Substitutions in an Antibody Fv Directed at Acyl Carrier Protein

The starting design was an antibody Fv that sat against an acidic helix and the adjoining loop of a eukaryotic acyl carrier protein. All structures and binding effects described here were computed, not measured.

Target sequence: MLRSFAGRVGLLARLRPAAEAAGRDTGACAAVSGWRLFSTSFVDKKEAADRIIEVVKNFDKVDPAKVEASSHFARDLGLDSLDTTEVVMAIEEEFGIEIPDAEADKIQTVSDAIEFISTTPGAK

Starting design: VH: QITLKESGPTLVKPTQTLTLTCTVSGFSLTDYRVHWIRQPPGKALEWLGVILGGGLTYYNAAFMSRLTITKDNSKNQVVLTMNNMDPVDTATYYCARPEDGSPSFAYWGQGTLVTVSS VL: DIQMTQSPSSLSASVGDRVTITCKASQDIEDRLAWYQQKPGKAPKLLIYDASSRHTGVPDRFSGSGYGTDFTFTISSLQPEDIATYFCQQQRSTPKTFGQGTKLEIK

Co-folded model of the target and the binder:
Amino acid sequence: MLRSFAGRVGLLARLRPAAEAAGRDTGACAAVSGWRLFSTSFVDKKEAADRIIEVVKNFDKVDPAKVEASSHFARDLGLDSLDTTEVVMAIEEEFGIEIPDAEADKIQTVSDAIEFISTTPGAK
Amino acid sequence: QITLKESGPTLVKPTQTLTLTCTVSGFSLTDYRVHWIRQPPGKALEWLGVILGGGLTYYNAAFMSRLTITKDNSKNQVVLTMNNMDPVDTATYYCARPEDGSPSFAYWGQGTLVTVSS
Amino acid sequence: DIQMTQSPSSLSASVGDRVTITCKASQDIEDRLAWYQQKPGKAPKLLIYDASSRHTGVPDRFSGSGYGTDFTFTISSLQPEDIATYFCQQQRSTPKTFGQGTKLEIK
Repeated sequence: MLRSFAGRVGLLARLRPAAEAAGRDTGACAAVSGWRLFSTSFVDKKEAADRIIEVVKNFDKVDPAKVEASSHFARDLGLDSLDTTEVVMAIEEEFGIEIPDAEADKIQTVSDAIEFISTTPGAK
Repeated sequence: QITLKESGPTLVKPTQTLTLTCTVSGFSLTDYRVHWIRQPPGKALEWLGVILGGGLTYYNAAFMSRLTITKDNSKNQVVLTMNNMDPVDTATYYCARPEDGSPSFAYWGQGTLVTVSS
Repeated sequence: DIQMTQSPSSLSASVGDRVTITCKASQDIEDRLAWYQQKPGKAPKLLIYDASSRHTGVPDRFSGSGYGTDFTFTISSLQPEDIATYFCQQQRSTPKTFGQGTKLEIK
């Protein structure tokens, strides 16, 4: 339950600062109609899949060759619950959101993360 | 209504351990994270760490050797413990919660000033 | 860690003036920047998120812009109640880091 070692906080941050997504624009419509004020941008499911797979491949305990949309974090990628939580937090930083902890507990596969991100308003 | 309130000693001697309690209302600690942030007088805010709904903690590397965050979900309390206090640790200590789905801190406690001196 | 540098550190302006504060990140943070207002003796209040989006209830005179490393916060017409310290925060990477603040005073 409690993380076994607090030093991992800086590790997650260091793993992500250089691995940024290509610039994502809020769309041409926002400048004309005040579209930006609605904060209703969604990440396309294919884009979410590509970016999430890249985040997971860059996690240091993961064999990149095993990562695909259907991959289960524990069963297929060998991650324990602490590692899975760290991967989910790396996904949060990638998309600029915070996944509610109750919802984060339900994310067990790469596809679970893709579905959550692509249906979350305000994900970048 | 979402509220957070810090409580604890206002004066601590060098080398002593600081313990602060953040009491929350209007949300469940099993569902939301609580962060600790401090502000030395006249200086920038410093993020200290966070405790997640499931109880995992993350700490700023600069403080992690001295810092422990715990909670009691049933009492709506989050506790900051910081060992080996020094005069440079004099600051106002805040607990804060992000907006739903966002990393931005929309909810803050009033803060408590902790002075570390002989 | 990503360092946030604000300028100026303080400024004085008259009611009705346009006020501009800048924040520079030590590395690319995209639009992952927030602006806060802190009045003396009070907790910070969130004004701007995602570099340019106003938080709920924030008056239109407050605005933000920027992407990457260079960010600007603007008060279009200064009001007496805007006396405060303003600071930015990057939200791209943990630990989240804050600018040192800009103290704004009325002449």

Numbering is sequential along each chain, and antibody residues are marked heavy or light. Heavy Arg33 formed salt bridges with target Glu92, Glu98 and Asp101. Heavy Leu52, Leu56 and Tyr58 covered the target helix around Leu82, Thr85 and Met89, while heavy CDR3 lay along target Ile97 and Glu98. Light Asp31 and Asp50 paired with target Lys124.

1. The mutant combining heavy R33M and light R54K was strongly disfavored by the calculation relative to the starting design. It could not be placed reliably on the target. Light Arg54 had made no steady contact, so the likelier cause was the loss of heavy Arg33, whose salt bridges a neutral methionine cannot reproduce.

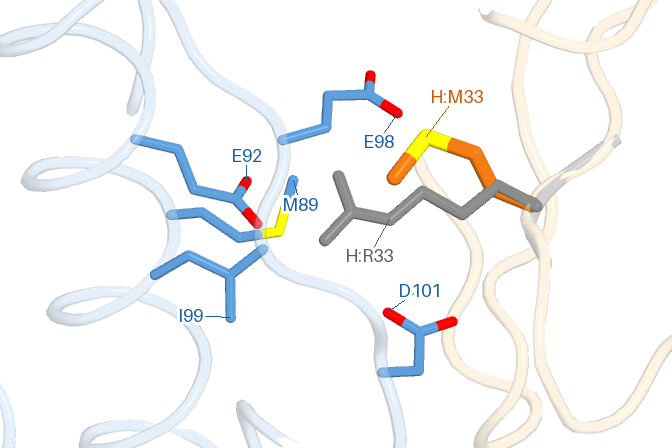
Heavy R33M is overlaid on the earlier pose near target Glu92, Glu98 and Asp101, with the old side chain gray, the new one orange and target residues blue. The close-ups each come from a single predicted structure, whose polar contacts are dashed; the text goes by what most predictions agree on, which may be fewer bonds.

2. Heavy T30H with heavy P98H was predicted to be helpful, and this mutant became the best design so far. Heavy His98 kept the proline's packing against target Glu98 and added a hydrogen bond to it, which proline cannot donate. Heavy position 30 only grazed target Asp101 before and after. The pose shifted, bringing heavy Pro103 against target Gly96. The new hydrogen bond was a plausible source of the gain, although neither substitution was tested alone.

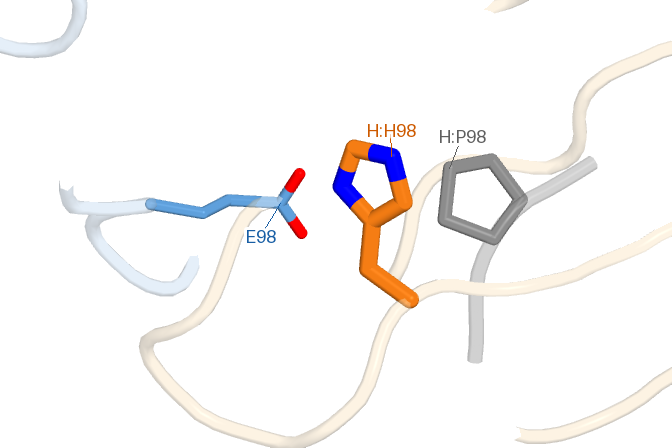
Heavy P98H is shown beside target Glu98.

3. Heavy D31Y with heavy R33Y was far inferior by the score. No dependable pose emerged. Heavy Asp31 had bonded to target Asp101 through its backbone, which tyrosine could in principle also do, so removing the positive charge at heavy position 33 seemed the more serious change.

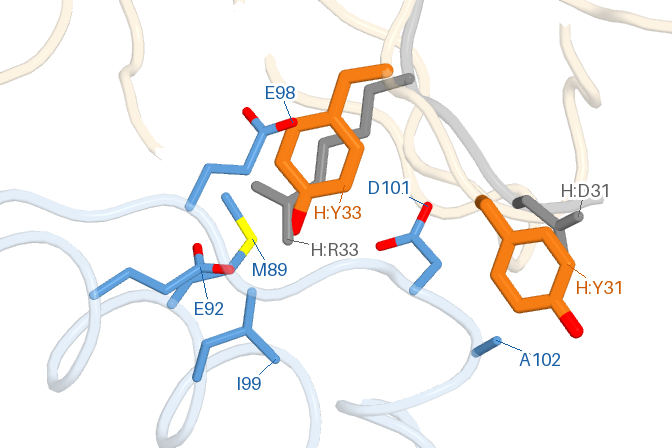
Heavy D31Y and R33Y are overlaid on the earlier pose near target Glu92, Glu98 and Asp101.

4. The calculation disfavored heavy D31E combined with heavy H98G. Heavy Glu31 lost the backbone hydrogen bond to target Asp101, and heavy Gly98, lacking a side chain, no longer held target Glu98. In the shifted pose, heavy Arg33 also lost its salt bridge to target Asp101. New links from the heavy Gly54 backbone to target Asp101 and from light Lys96 to target Glu98 apparently did not compensate.

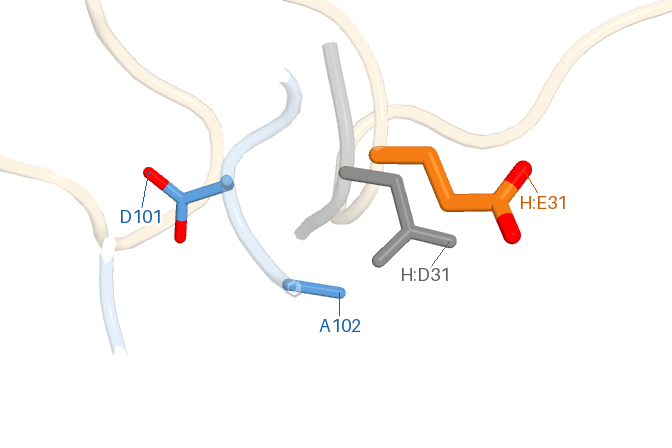
Heavy D31E is shown with target Asp101 and Ala102.

5. Heavy Y58E and light S93K together were predicted to be harmful. Heavy Tyr58 had rested against target Arg3, Phe5, Glu86 and Met89, whereas glutamate only brushed Met89. Lost packing and a negative charge near target Glu86 may both have contributed. Light position 93 stayed at the edge of target Glu93, and a new bond from heavy Arg33 to the target Ile99 backbone did not rescue the mutant.

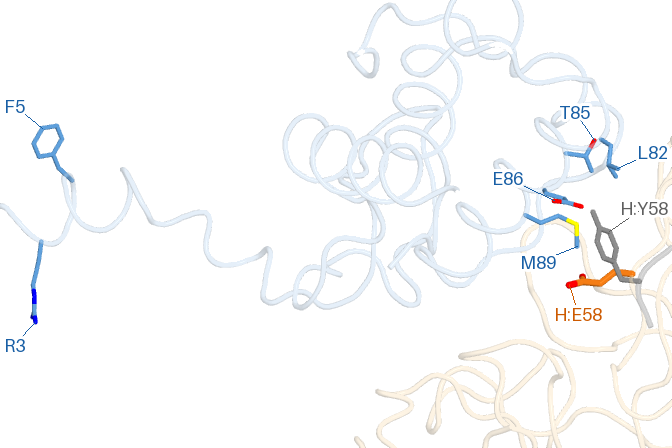
Heavy Y58E is shown among target Arg3, Phe5, Glu86 and Met89.

6. Pairing heavy Y58Q with light R32Q was strongly disfavored. The complex was too uncertain for new contacts to be read. Light Arg32 had hydrogen-bonded to the backbone of target Glu93 and Glu94, despite lying near the like charges of target Arg51 and Lys124. Losing those bonds, the packing of heavy Tyr58, or both could have outweighed any relief from repulsion.

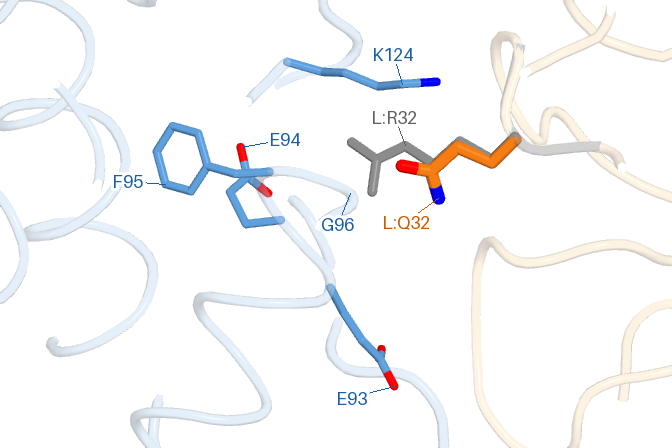
Light R32Q is overlaid on the earlier pose near target Glu93, Glu94 and Lys124.

7. The mutant carrying heavy L52T and heavy Y58W was inferior by the score. As the pose moved, heavy Trp58 gave up target Arg3 but spread over target Leu82 and Thr85 as well as Phe5, Glu86 and Met89. Heavy Thr52, like the leucine, made only glancing contact. Broader packing therefore did not ensure a gain, and the contacts left the decline unexplained.

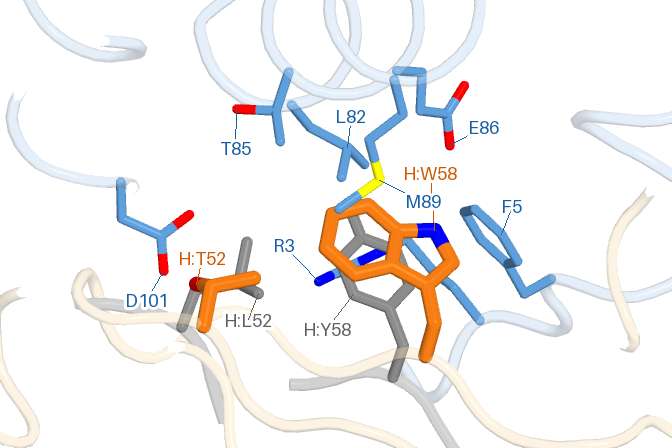
Heavy L52T and Y58W are shown with target Phe5, Leu82, Thr85, Glu86 and Met89.

8. Heavy L52M with heavy S102N was predicted to be harmful. In a shifted pose, heavy Met52 settled against target Thr85 and Met89, and heavy Arg33 reached the target Ile99 backbone. Heavy Asn102 scarcely met target Glu98, as was true of the serine. Nothing in these contacts accounted for the result.

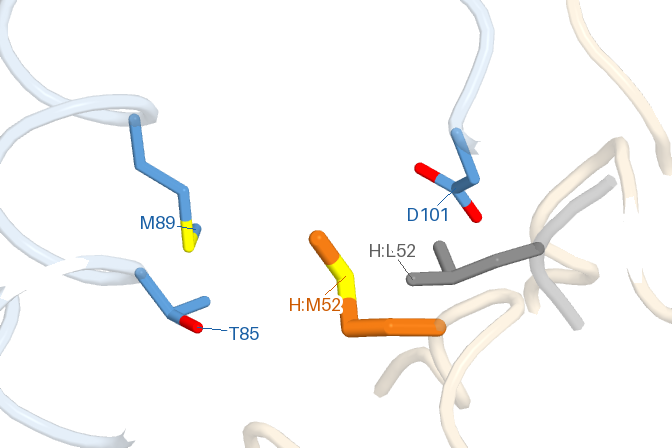
Heavy L52M is shown with target Thr85, Met89 and Asp101.

9. The calculation heavily disfavored heavy R33Y with light T56D. It gave no trustworthy placement. Light Thr56 had no stable contact with the target, which again pointed to heavy Arg33 and its pairing with the acidic cluster.

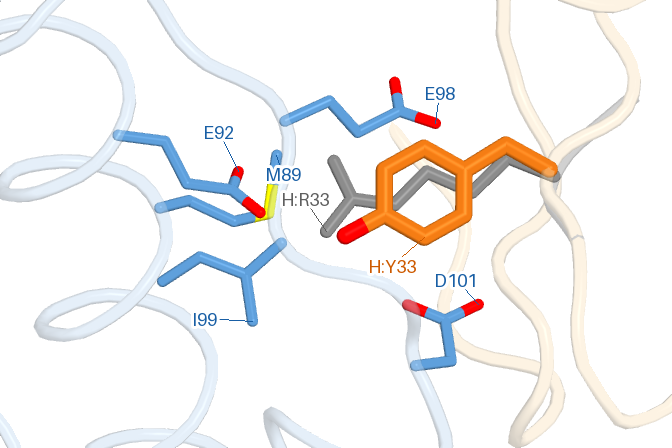
Heavy R33Y is overlaid on the earlier pose beside target Glu92, Glu98 and Asp101.

10. Heavy L56G with light E30Y was markedly inferior by the score. Glycine removed the packing of heavy Leu56 against target Leu82 and Thr85, while light Tyr30 lost only a faint contact with target Arg14. The pose changed, and heavy Pro103 left target Gly96. Lost hydrophobic cover on the helix was a reasonable explanation, though the light-chain change could not be excluded.

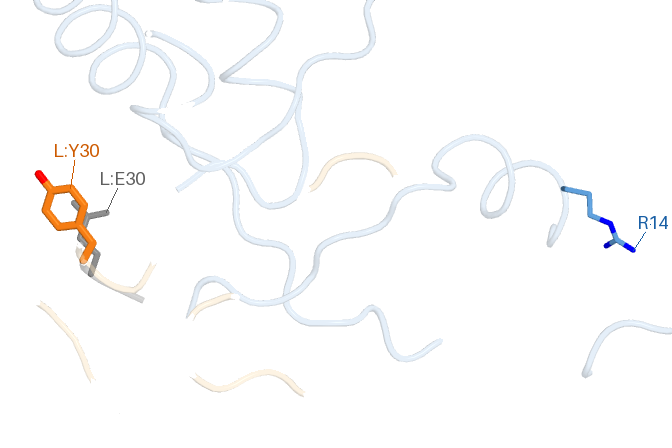
Light E30Y is shown with target Arg14.

11. Heavy R33Y with heavy P103Q was predicted to be very harmful. Heavy Tyr33 packed against and hydrogen-bonded to target Glu92 and Glu98, and heavy Gln103 bonded to the target Ile97 backbone. However, the arginine's salt bridges were gone, and in the altered pose target Glu98 lost its packing with heavy His98 and its backbone bond with heavy Gly101. Neutral hydrogen bonds appeared to be a poor replacement for charge pairing here.

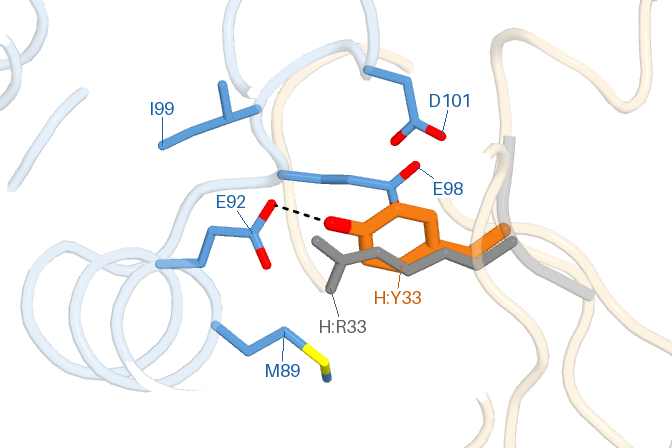
Heavy R33Y is shown among target Glu92, Glu98 and Asp101.

12. The single substitution heavy S102K was favored by the calculation and was carried forward. Where serine had merely skimmed target Glu98, lysine lay against target Phe38 and donated hydrogen bonds to the backbone of target Gly96 and Gly122. Its longer reach probably outweighed the nearby like charge of target Lys124. With the accompanying shift, heavy Arg33 gained a bond to the target Ile99 backbone, and heavy Pro103 moved off target Gly96.

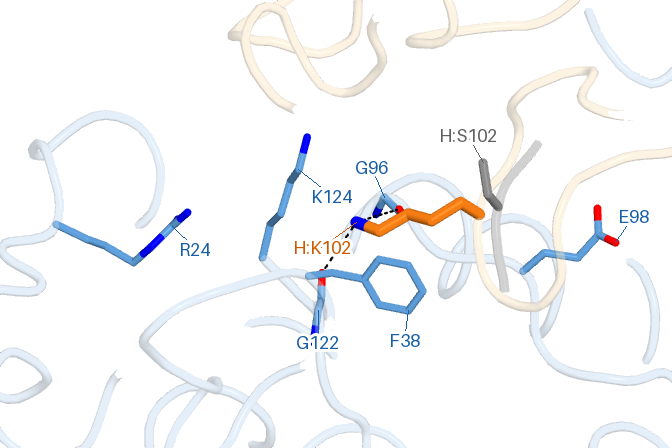
Heavy S102K is shown with target Phe38, Gly96, Gly122 and Lys124.

13. Light Y49V was predicted to be harmless but offered no clear gain, so it was not retained. Neither side chain at this framework position engaged the target steadily, consistent with the neutral result.

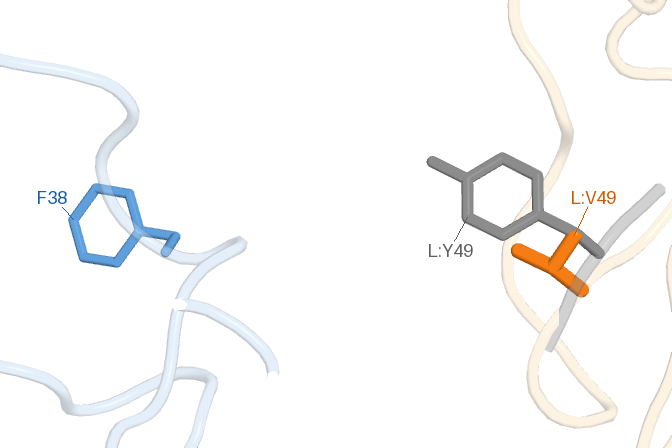
Light Y49V is shown with target Phe38.

14. Heavy L52I was about level with the best design so far and was not kept. The pose shifted, but isoleucine, of similar size and hydrophobicity to leucine, remained in marginal contact with target Thr85 and Asp101.

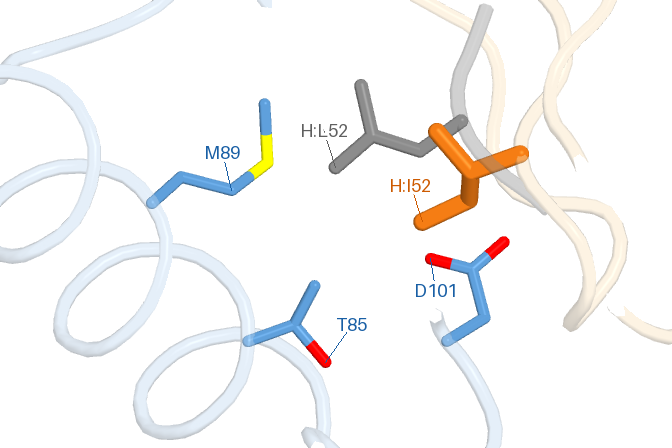
Heavy L52I is shown with target Thr85, Met89 and Asp101.

15. Heavy Y58R with heavy P103L was superior by the score, and both were retained. Heavy Arg58 preserved packing against target Glu86 and Met89 while adding salt bridges to target Glu86 and Glu93, a combination that seemed well suited to this acidic helix. Heavy Leu103 covered target Gly96, Ile97 and Glu98, where proline had met only Ile97. In the new pose, heavy Leu52 closed onto target Met89 and light Thr94 added a backbone hydrogen bond to target Glu93, although heavy Lys102 lost its bonds to target Gly96 and Gly122. The gain could not be assigned to either substitution alone.

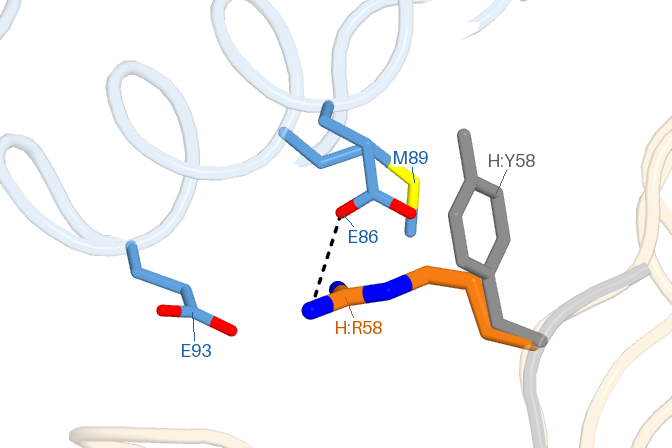
Heavy Y58R is shown near target Glu86, Met89 and Glu93, with the earlier antibody overlaid on the mutant's pose.

This mutant was the best design overall, carrying heavy T30H, Y58R, P98H, S102K and P103L with an unchanged light chain. It was far superior to the starting design by the score, and its interface was predicted with confidence.

Final design: VH: QITLKESGPTLVKPTQTLTLTCTVSGFSLHDYRVHWIRQPPGKALEWLGVILGGGLTRYNAAFMSRLTITKDNSKNQVVLTMNNMDPVDTATYYCARHEDGKLSFAYWGQGTLVTVSS VL: DIQMTQSPSSLSASVGDRVTITCKASQDIEDRLAWYQQKPGKAPKLLIYDASSRHTGVPDRFSGSGYGTDFTFTISSLQPEDIATYFCQQQRSTPKTFGQGTKLEIK

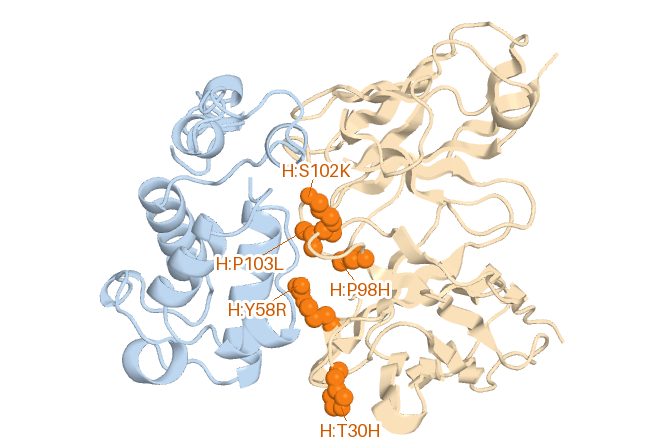
The final complex is shown with the target pale blue, the antibody pale orange and the side chains that differ from the start as orange spheres.

Taken together, the predictions favored positive side chains facing the target's acidic surface, supported by nonpolar packing. Heavy Arg33 appeared central, bridging target Glu92, Glu98 and Asp101, while heavy Arg58 extended that pairing to target Glu86 and Glu93. Aliphatic residues at heavy positions 52 and 56 covered target Met89 and Thr85. Along the target loop, the favored combination was a hydrogen-bonding histidine at heavy 98, the backbone of heavy Gly101 and a leucine at heavy 103. Lysine at heavy 102 was the only gain demonstrated in isolation, though its hydrogen bonds did not persist. Light Asp31 and Asp50 complemented target Lys124, and light Arg32, Arg92 and Thr94 held the end of the target helix at Glu93 and Glu94. With the caution that these changes were tested only in pairs, the predictions argued against neutralizing heavy Arg33 or light Arg32, placing an acid at heavy 58, or reducing heavy 56 or 98 to glycine.